The target is a phosphotransferase enzyme family protein from Halolamina pelagica: MLEPGSWTDVLIEQIEQKRRIAPGERFPDCFERVIDAVAANRELLDGAPAALLHGDPAHPNGFLADGRVGLLDWEIAHVGDPARELHRARRQLLESQYFDVADELETVLFDAYREAAGSLPDGFEQRREIYEAVGYLGRAGFFSKWAPDDDRPAEEIADAVAAELERRLSVIR

The starting design is a 65-residue minibinder: SLAAIIISNIAQHIIRNAKSNDERREEAAREYSEIIKEYGDDIFTDDVSLEVLSKLFKIYFKYFL

Folding the sequences together gives this model.
């Protein structure tokens, strides 16, 4: 049983849910590699603050086509680390497959968060690199879903994804 | 352009997060529209000021975190 009382177990289950629906064609071991890194950091992650999180607002589920929009908002709410939500916002607002985030833009984003919430989440920087690796599973684990829509050659994209996955994993081992 | 991509991401998040609450969507859209009105087309250039981006990020956190 992975669920009660552990943020690490919640994260691992969320990664497992993504793995079950992933196409698995390019980078099939990326989920296991990130799960292992999350598990290796259990003490740090289980010490994280807990808050009610409102889910991933940019994550399309297809429910919008039949008028079930309200169910999406509350169905993905959960208790977890607010630092994960700030990293998710950073990824969704600032990251692109075409550019790296400039330090000034990140600073402006975090300052806006401080104004709205009073402070960054406790321990935000300590857990940041773990969440950056977890967040990258959308690119690595779902490569065949988005890469064909890119104008660049597929092998160039795949090489960049492989290098970035290795970089993010290397800083949390 | 980088600025156009970021502003588009913020607009998409405002629309998607208001999907089940028309009042939140309308409030966020009003504040977004005031920024557009105040700064005009200059907010869509690569020279968009950090002040404008700060205001747009504050709208995001006010309504969605």
């Amino acid at each position: 049983m992975l669920e009660p009382g552990s943020w690490t177990d919640v994260l691992i289950e969320q990664i497992e849910q993504k793995r079950r629906i992933a196409p698995g064609e390019r980078f099939p071991d990326c989920f296991e590699r990130v799960i292992d890194a999350v598990a290796a950091n259990r003490e740090l992650l289980d010490g994280a603050p807990a808050a009610l999180l409102h889910g991933d607002p940019a994550h399309p589920n297809g429910f919008l086509a039949d008028g079930r929009v309200g169910l999406l908002d509350w169905e993905i709410a959960h208790v977890g680390d607010p630092a994960r939500e700030l990293h998710r916002a950073r990824r969704q607002l600032l990251e692109s497959q075409y550019f790296d985030v400039a330090d000034e833009l990140e600073t402006v984003l975090f300052d806006a968060y401080r104004e709205a919430a009073g402070s960054l989440p406790d321990g935000f920087e300590q857990r940041r690199e773990i969440y950056e690796a977890v967040g990258y599973l959308g690119r690595a684990g779902f490569f065949s879903k988005w890469a064909p829509d890119d104008d660049r050659p597929a092998e160039e994209i795949a090489d960049a994804v492989a290098a970035e996955l290795e970089r993010r994993l290397s800083v949390i081992r | 352009s980088l600025a156009a991509i970021i502003i588009s991401n913020i607009a998409q998040h405002i629309i998607r997060n208001a999907k089940s609450n028309d009042e939140r969507r309308e409030e966020a859209a009003r504040e977004y529209s005031e920024i557009i009105k105040e700064y005009g087309d200059d907010i869509f250039t690569d020279d968009v000021s950090l002040e404008v981006l700060s205001k747009l990020f504050k709208i995001y956190f006010k309504y969605f975190l």

The site is a largely hydrophobic patch on the target's helices, with L86, A89, L93 and L94 from one stretch and V108, L109, A112 and Y113 from another. The binder's third helix covers it with L50, F57, Y60 and F61, followed by the terminal L65, while binder K58 forms a salt bridge with target E115. From the binder's first helix, L2 and I5 rest against target F99, and H13 meets target Q92 and L93.

All structures and binding changes here are computed from predicted interfaces, not measured. Each variant is built on the parent sequence, meaning the best design up to that point.

Introducing I10→Y/F57→M/L65→E into the binder sharply lowers its predicted affinity. In the parent, I10 grazes target L93, F57 nestles against target L94, V108 and L109, and L65 lies on target Y113. The variant cannot be placed reliably, so its contacts are unknown. Losing the ring at 57 is a plausible cause, but the three substitutions cannot be separated.

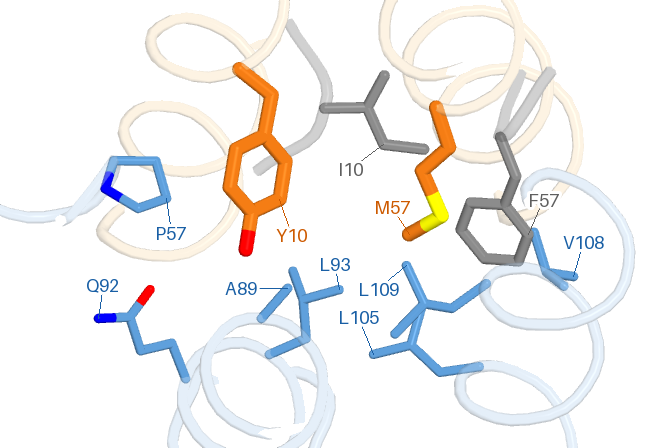
F57→M and I10→Y near target L93, V108 and L109, with old side chains in gray, new ones in orange and target residues in blue. Each close-up shows one of several predicted models, with close polar atoms joined by dashes; the description keeps to bonds found in a majority of the models.

With I5→Q in the first helix, predicted affinity holds steady. Glutamine leans on target F99 just as isoleucine does, suggesting that this contact does not need a strictly hydrophobic side chain. A tie leaves the parent sequence unchanged.

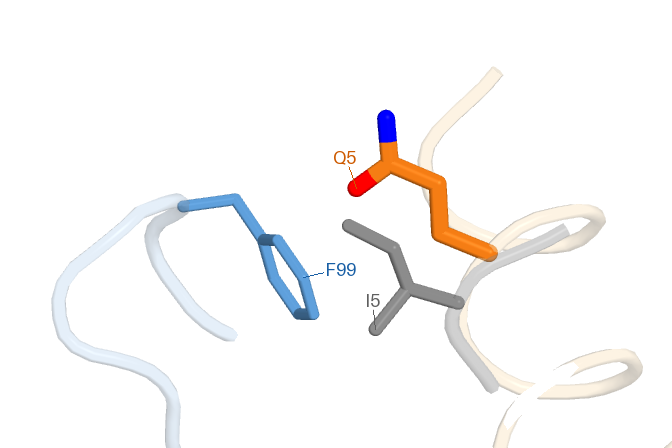
I5→Q beside target F99.

So, F57→L/Y60→K/L65→F versus the parent sequence: the variant is predicted to bind far more weakly. It gives up the F57 ring along with that of Y60, which covers target A89 and L93, and no trustworthy complex emerges. A smaller leucine and a charged lysine probably suit this oily surface poorly, though neither is tested alone.

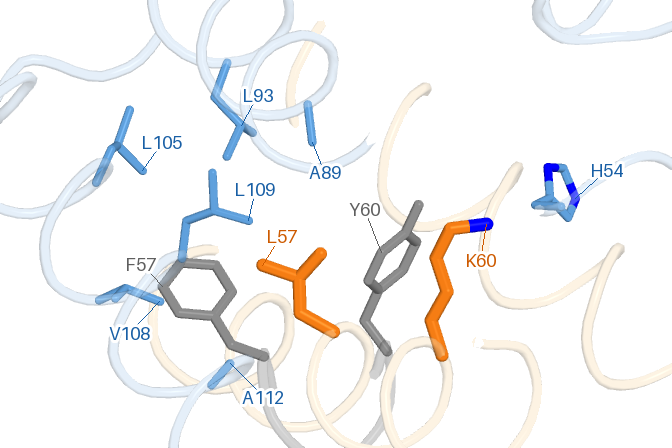
F57→L and Y60→K with target A89, L93, V108 and L109.

Compared with the parent sequence, R16→M/N17→D/L65→A produces about equivalent modelled binding. Binder R16 only brushes target H59, and neither M16 nor either residue at 17 keeps hold of the target. Alanine at 65 trades packing against target Y113 for a glancing touch on H54, so the terminal leucine appears dispensable here.

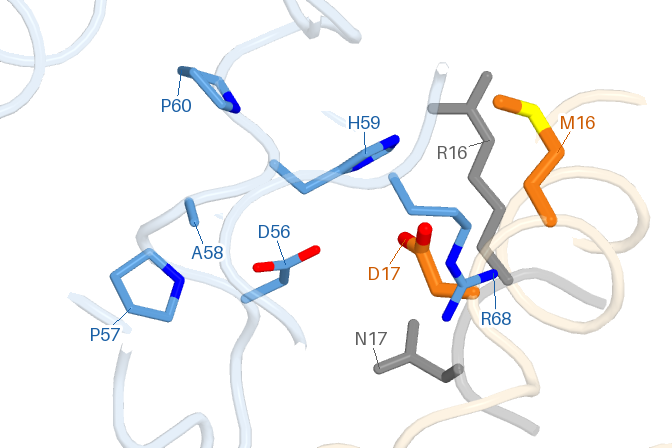
N17→D and R16→M near target D56, H59 and R68.

Introducing H13→L keeps predicted affinity about where it is. Histidine hydrogen-bonds to the backbone of target Q92 and sits against Q92 and L93, whereas leucine just reaches L93 and the binder shifts. The hydrogen bond may earn little beyond the cost of pulling its partners out of water.

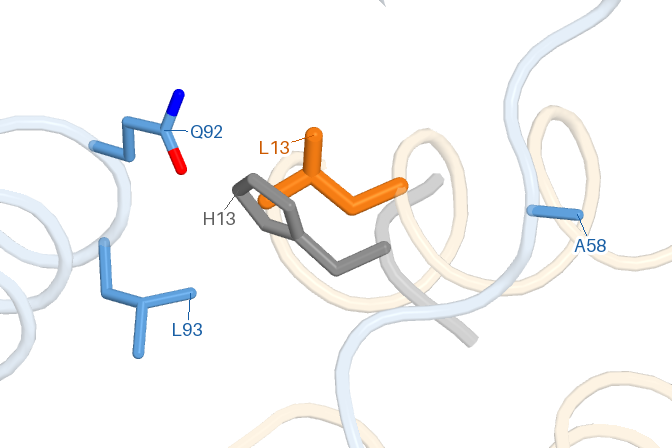
H13→L with target A58, Q92 and L93.

When the binder takes N9→M, its computed affinity is essentially unchanged. Asparagine's faint contacts with target Q92 and L93 disappear, methionine finds no lasting partner, and binder F57 slips off target L94. Those contacts seem to matter little in this pose.

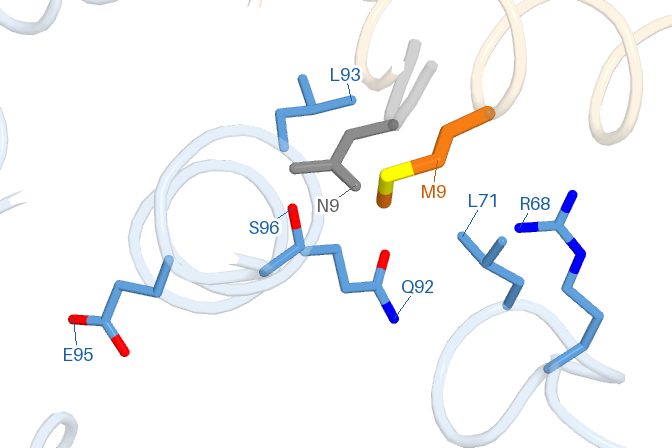
N9→M near target Q92, L93 and E95.

N17→V versus the parent sequence: the two are predicted to bind about equally. Neither side chain engages the target consistently, which likely explains why swapping polar for hydrophobic makes so little difference at this first-helix position.

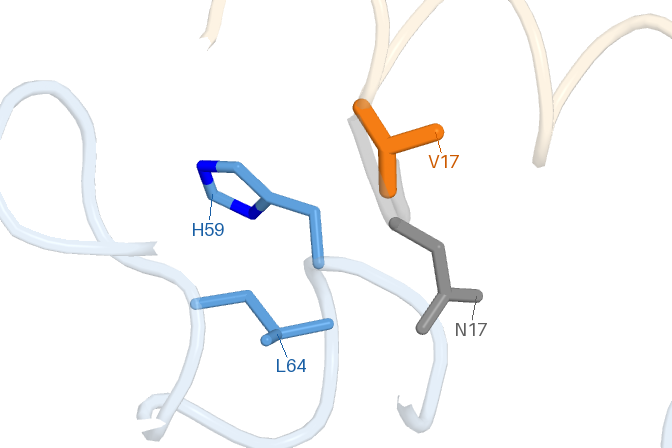
N17→V near target H59 and L64, with the old binder overlaid on the new pose.

K19→Q, in a binder loop, produces much the same predicted binding as the parent. Lysine has no regular partner, while glutamine hydrogen-bonds to target R68. A bond from a flexible loop, competing with water, may simply be worth little.

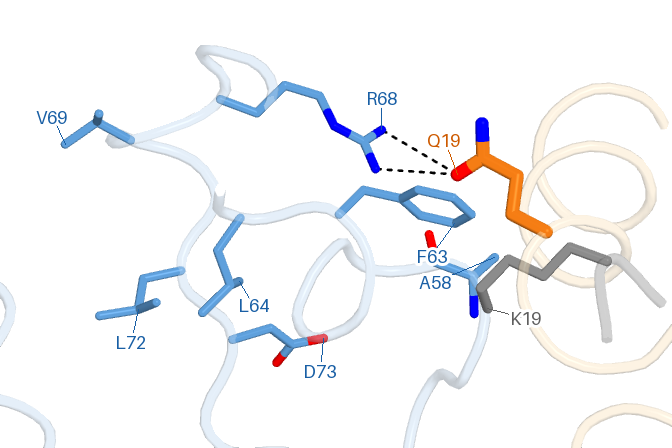
K19→Q with target L64, R68 and V69.

Introducing F57→Y greatly lowers the binder's computed affinity. Phenylalanine fits among target L94, V108 and L109, but with tyrosine no dependable pose is found. The only addition is a hydroxyl, so the likely problem is a polar group pushed into a snug hydrophobic space without a hydrogen-bond partner.

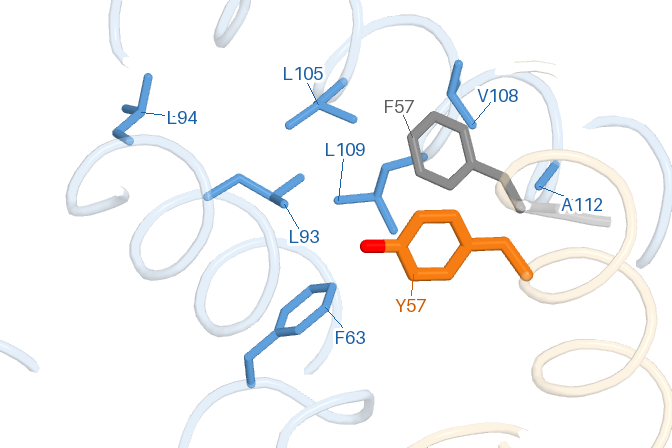
F57→Y among target L93, L94, V108 and L109.

With L53→Q in the third helix, predicted affinity falls steeply. Leucine only skims target L105 and V108, yet the glutamine variant has no convincing placement. Such light contacts do not explain the loss; leucine may help shield the patch from water or support the binder's own fold.

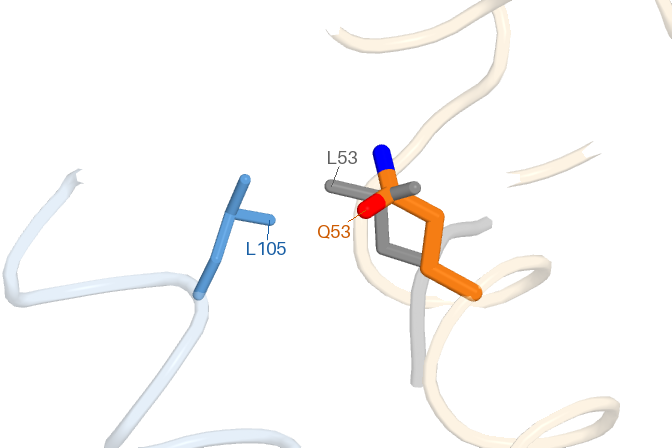
L53→Q beside target L105.

So, H13→L/K58→V/K62→R versus the parent sequence: the variant is predicted to bind tighter, and it becomes the new parent. Position 13 lets go of target Q92 and L93. Valine at 58 stays against target A112 and E115 without lysine's salt bridge, and arginine at 62 lightly meets target E115 and A116, where lysine had no lasting contact.

The binder also shifts. Its F57 gains target A112, its L65 moves from target Y113 to E85, and its L50 leaves target V108. H13→L alone was neutral, so the gain presumably needs one or both of the other substitutions, perhaps through a reseating of the third helix.

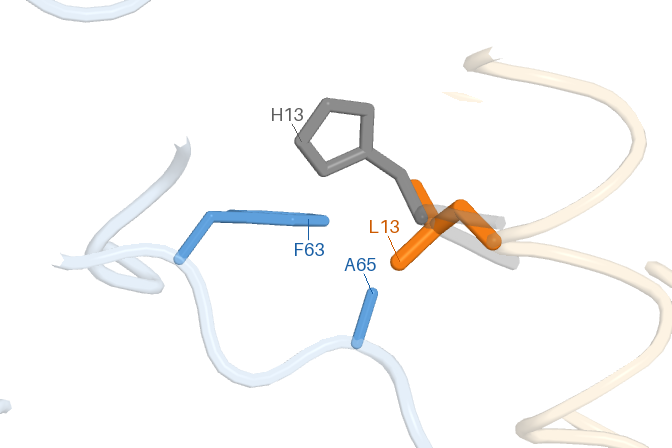
H13→L near target F63 and A65, with the old binder overlaid on the new pose.

R25→K in the second helix produces tighter modelled binding than this new parent, and it too is carried forward. Both side chains form a salt bridge with target D56, so the contacts alone do not account for the gain. Lysine's compact charged tip may fit the available geometry more easily.

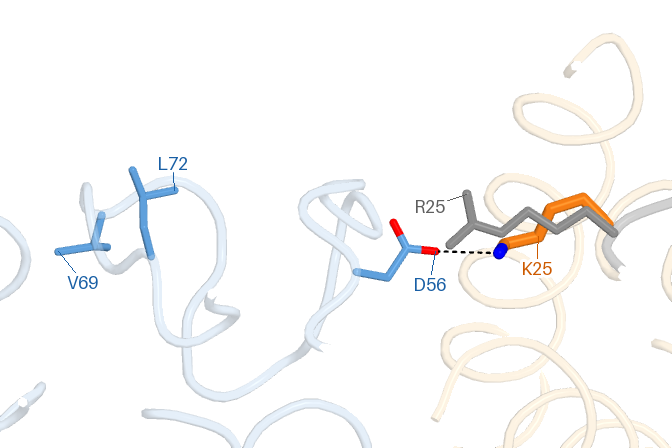
R25→K with target D56, V69 and L72.

Introducing L50→K lowers predicted affinity by a wide margin. In the current parent, this leucine lies against target E104. Lysine keeps that contact and adds a salt bridge to the same glutamate, which looks attractive on paper. The charge pair may fail to repay the loss of a hydrophobic side chain at the edge of the patch.

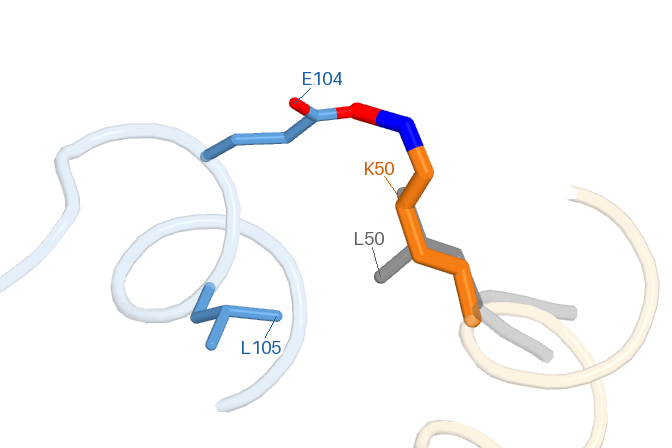
L50→K beside target E104 and L105.

When the binder takes N9→Q/R16→N/F64→L, its computed affinity falls. Binder N9 now rests on target F63; glutamine moves to target L64 and hydrogen-bonds to its backbone. Position 16 picks up faint contacts with target V69 and L71, and position 64 goes from skirting target H54 and D56 to packing against W74. Binder N17 also reaches target W74, but binder F57 loses target L94. The new peripheral contacts may come at the expense of the overall fit, with no single substitution clearly responsible.

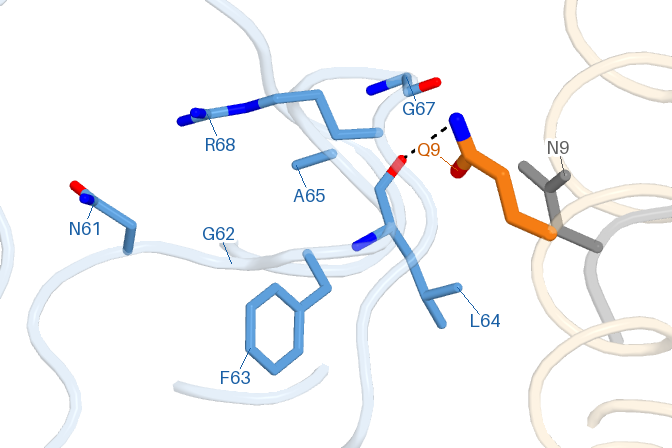
N9→Q near target F63, L64 and A65.

L53→I versus the parent sequence: the variant is expected to bind far more weakly. Leucine's slight contacts with target L105 and V108 vanish, the binder moves, and its N9 leaves target F63. Isoleucine is just as hydrophobic but branches closer to the backbone. Together with the glutamine result, this suggests that position 53 depends on leucine's particular shape.

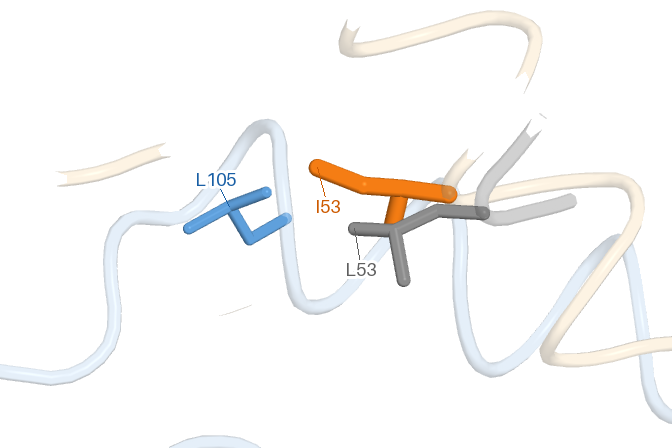
L53→I beside target L105.

Compared with the parent sequence, N21→S/F64→L/L65→Q produces much looser predicted binding. Loop position 21 has no stable contact either way. Position 64 leaves the fringe of target H54 and D56 to settle on E85, the parent's partner for binder L65, while the new Q65 only grazes target E85 and Y113. The pose changes and binder N9 again loses target F63. F64→L appears in two losing variants, which makes it a suspect, but it is never tested alone.

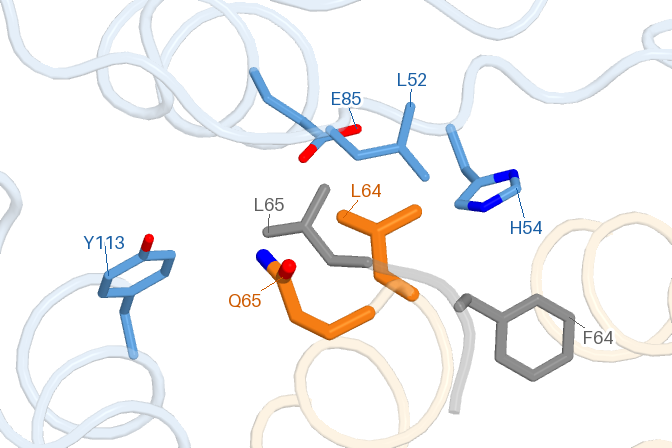
L65→Q and F64→L near target H54, E85 and Y113, with the old binder overlaid on the new pose.

Introducing I5→Q/N9→Q/Q12→Y lowers the binder's modelled affinity. Position 5 loses a light touch on target L64, and position 9 exchanges its packing against target F63 for a marginal contact with L93. Tyrosine at 12 gains target P60, apparently without compensating. Since I5→Q was neutral earlier, N9→Q may contribute, although N9→M was tolerated before the binder shifted and brought N9 onto target F63.

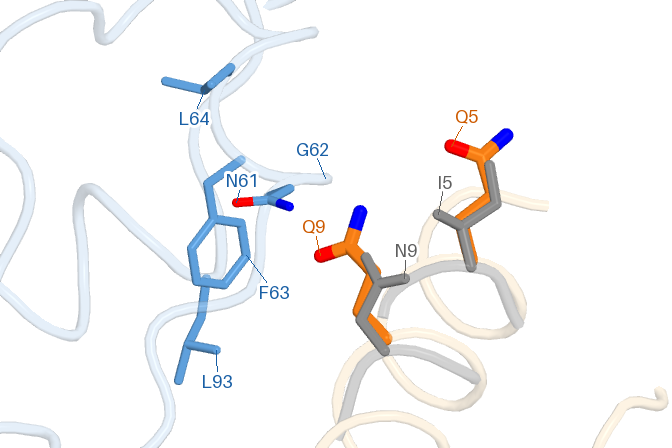
N9→Q and I5→Q near target F63, L64 and L93.

The best design carries H13→L/R25→K/K58→V/K62→R and has a confidently modelled interface, with predicted binding far better than at the start: SLAAIIISNIAQLIIRNAKSNDERKEEAAREYSEIIKEYGDDIFTDDVSLEVLSKLFVIYFRYFL

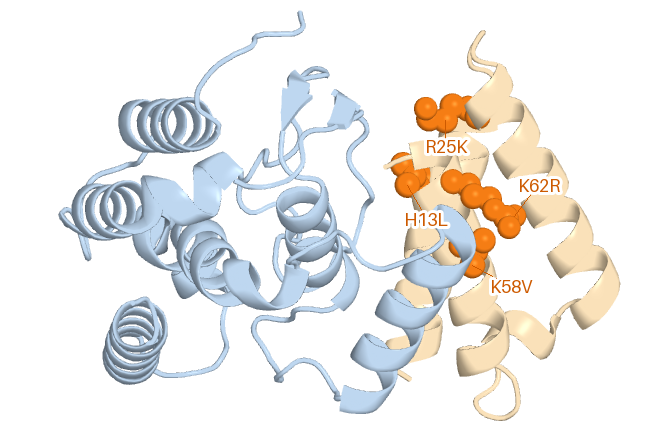
The whole final complex, with the target in pale blue, the binder in pale orange and side chains that differ from the start as orange spheres.

For this target, the predictions favor a hydrophobic third helix with aromatic side chains at its center. Binder F57 lies against target L93, L94, V108, L109 and A112, binder F61 against target L86, L109, A112 and Y113, and binder Y60 against target L93. The case for phenylalanine at 57 is direct, while Y60 is changed only in combination and F61 is supported by its contacts alone. Leucine is favored at binder positions 50 and 53, however modest their contacts look.

Around that core, the predictions prefer lysine to arginine at binder position 25, opposite target D56, and favor binder L13, V58 and R62 as a set. Binder L2 on target F99 and L105, binder N9 on target F63 and binder L65 on target E85 complete the interface, and there is tentative support for keeping binder N9 and F64. The changes to avoid are a hydroxyl at 57, a polar or differently branched side chain at 53, and a positive charge at 50. An extra hydrogen bond or salt bridge at the rim is not enough by itself to improve predicted binding.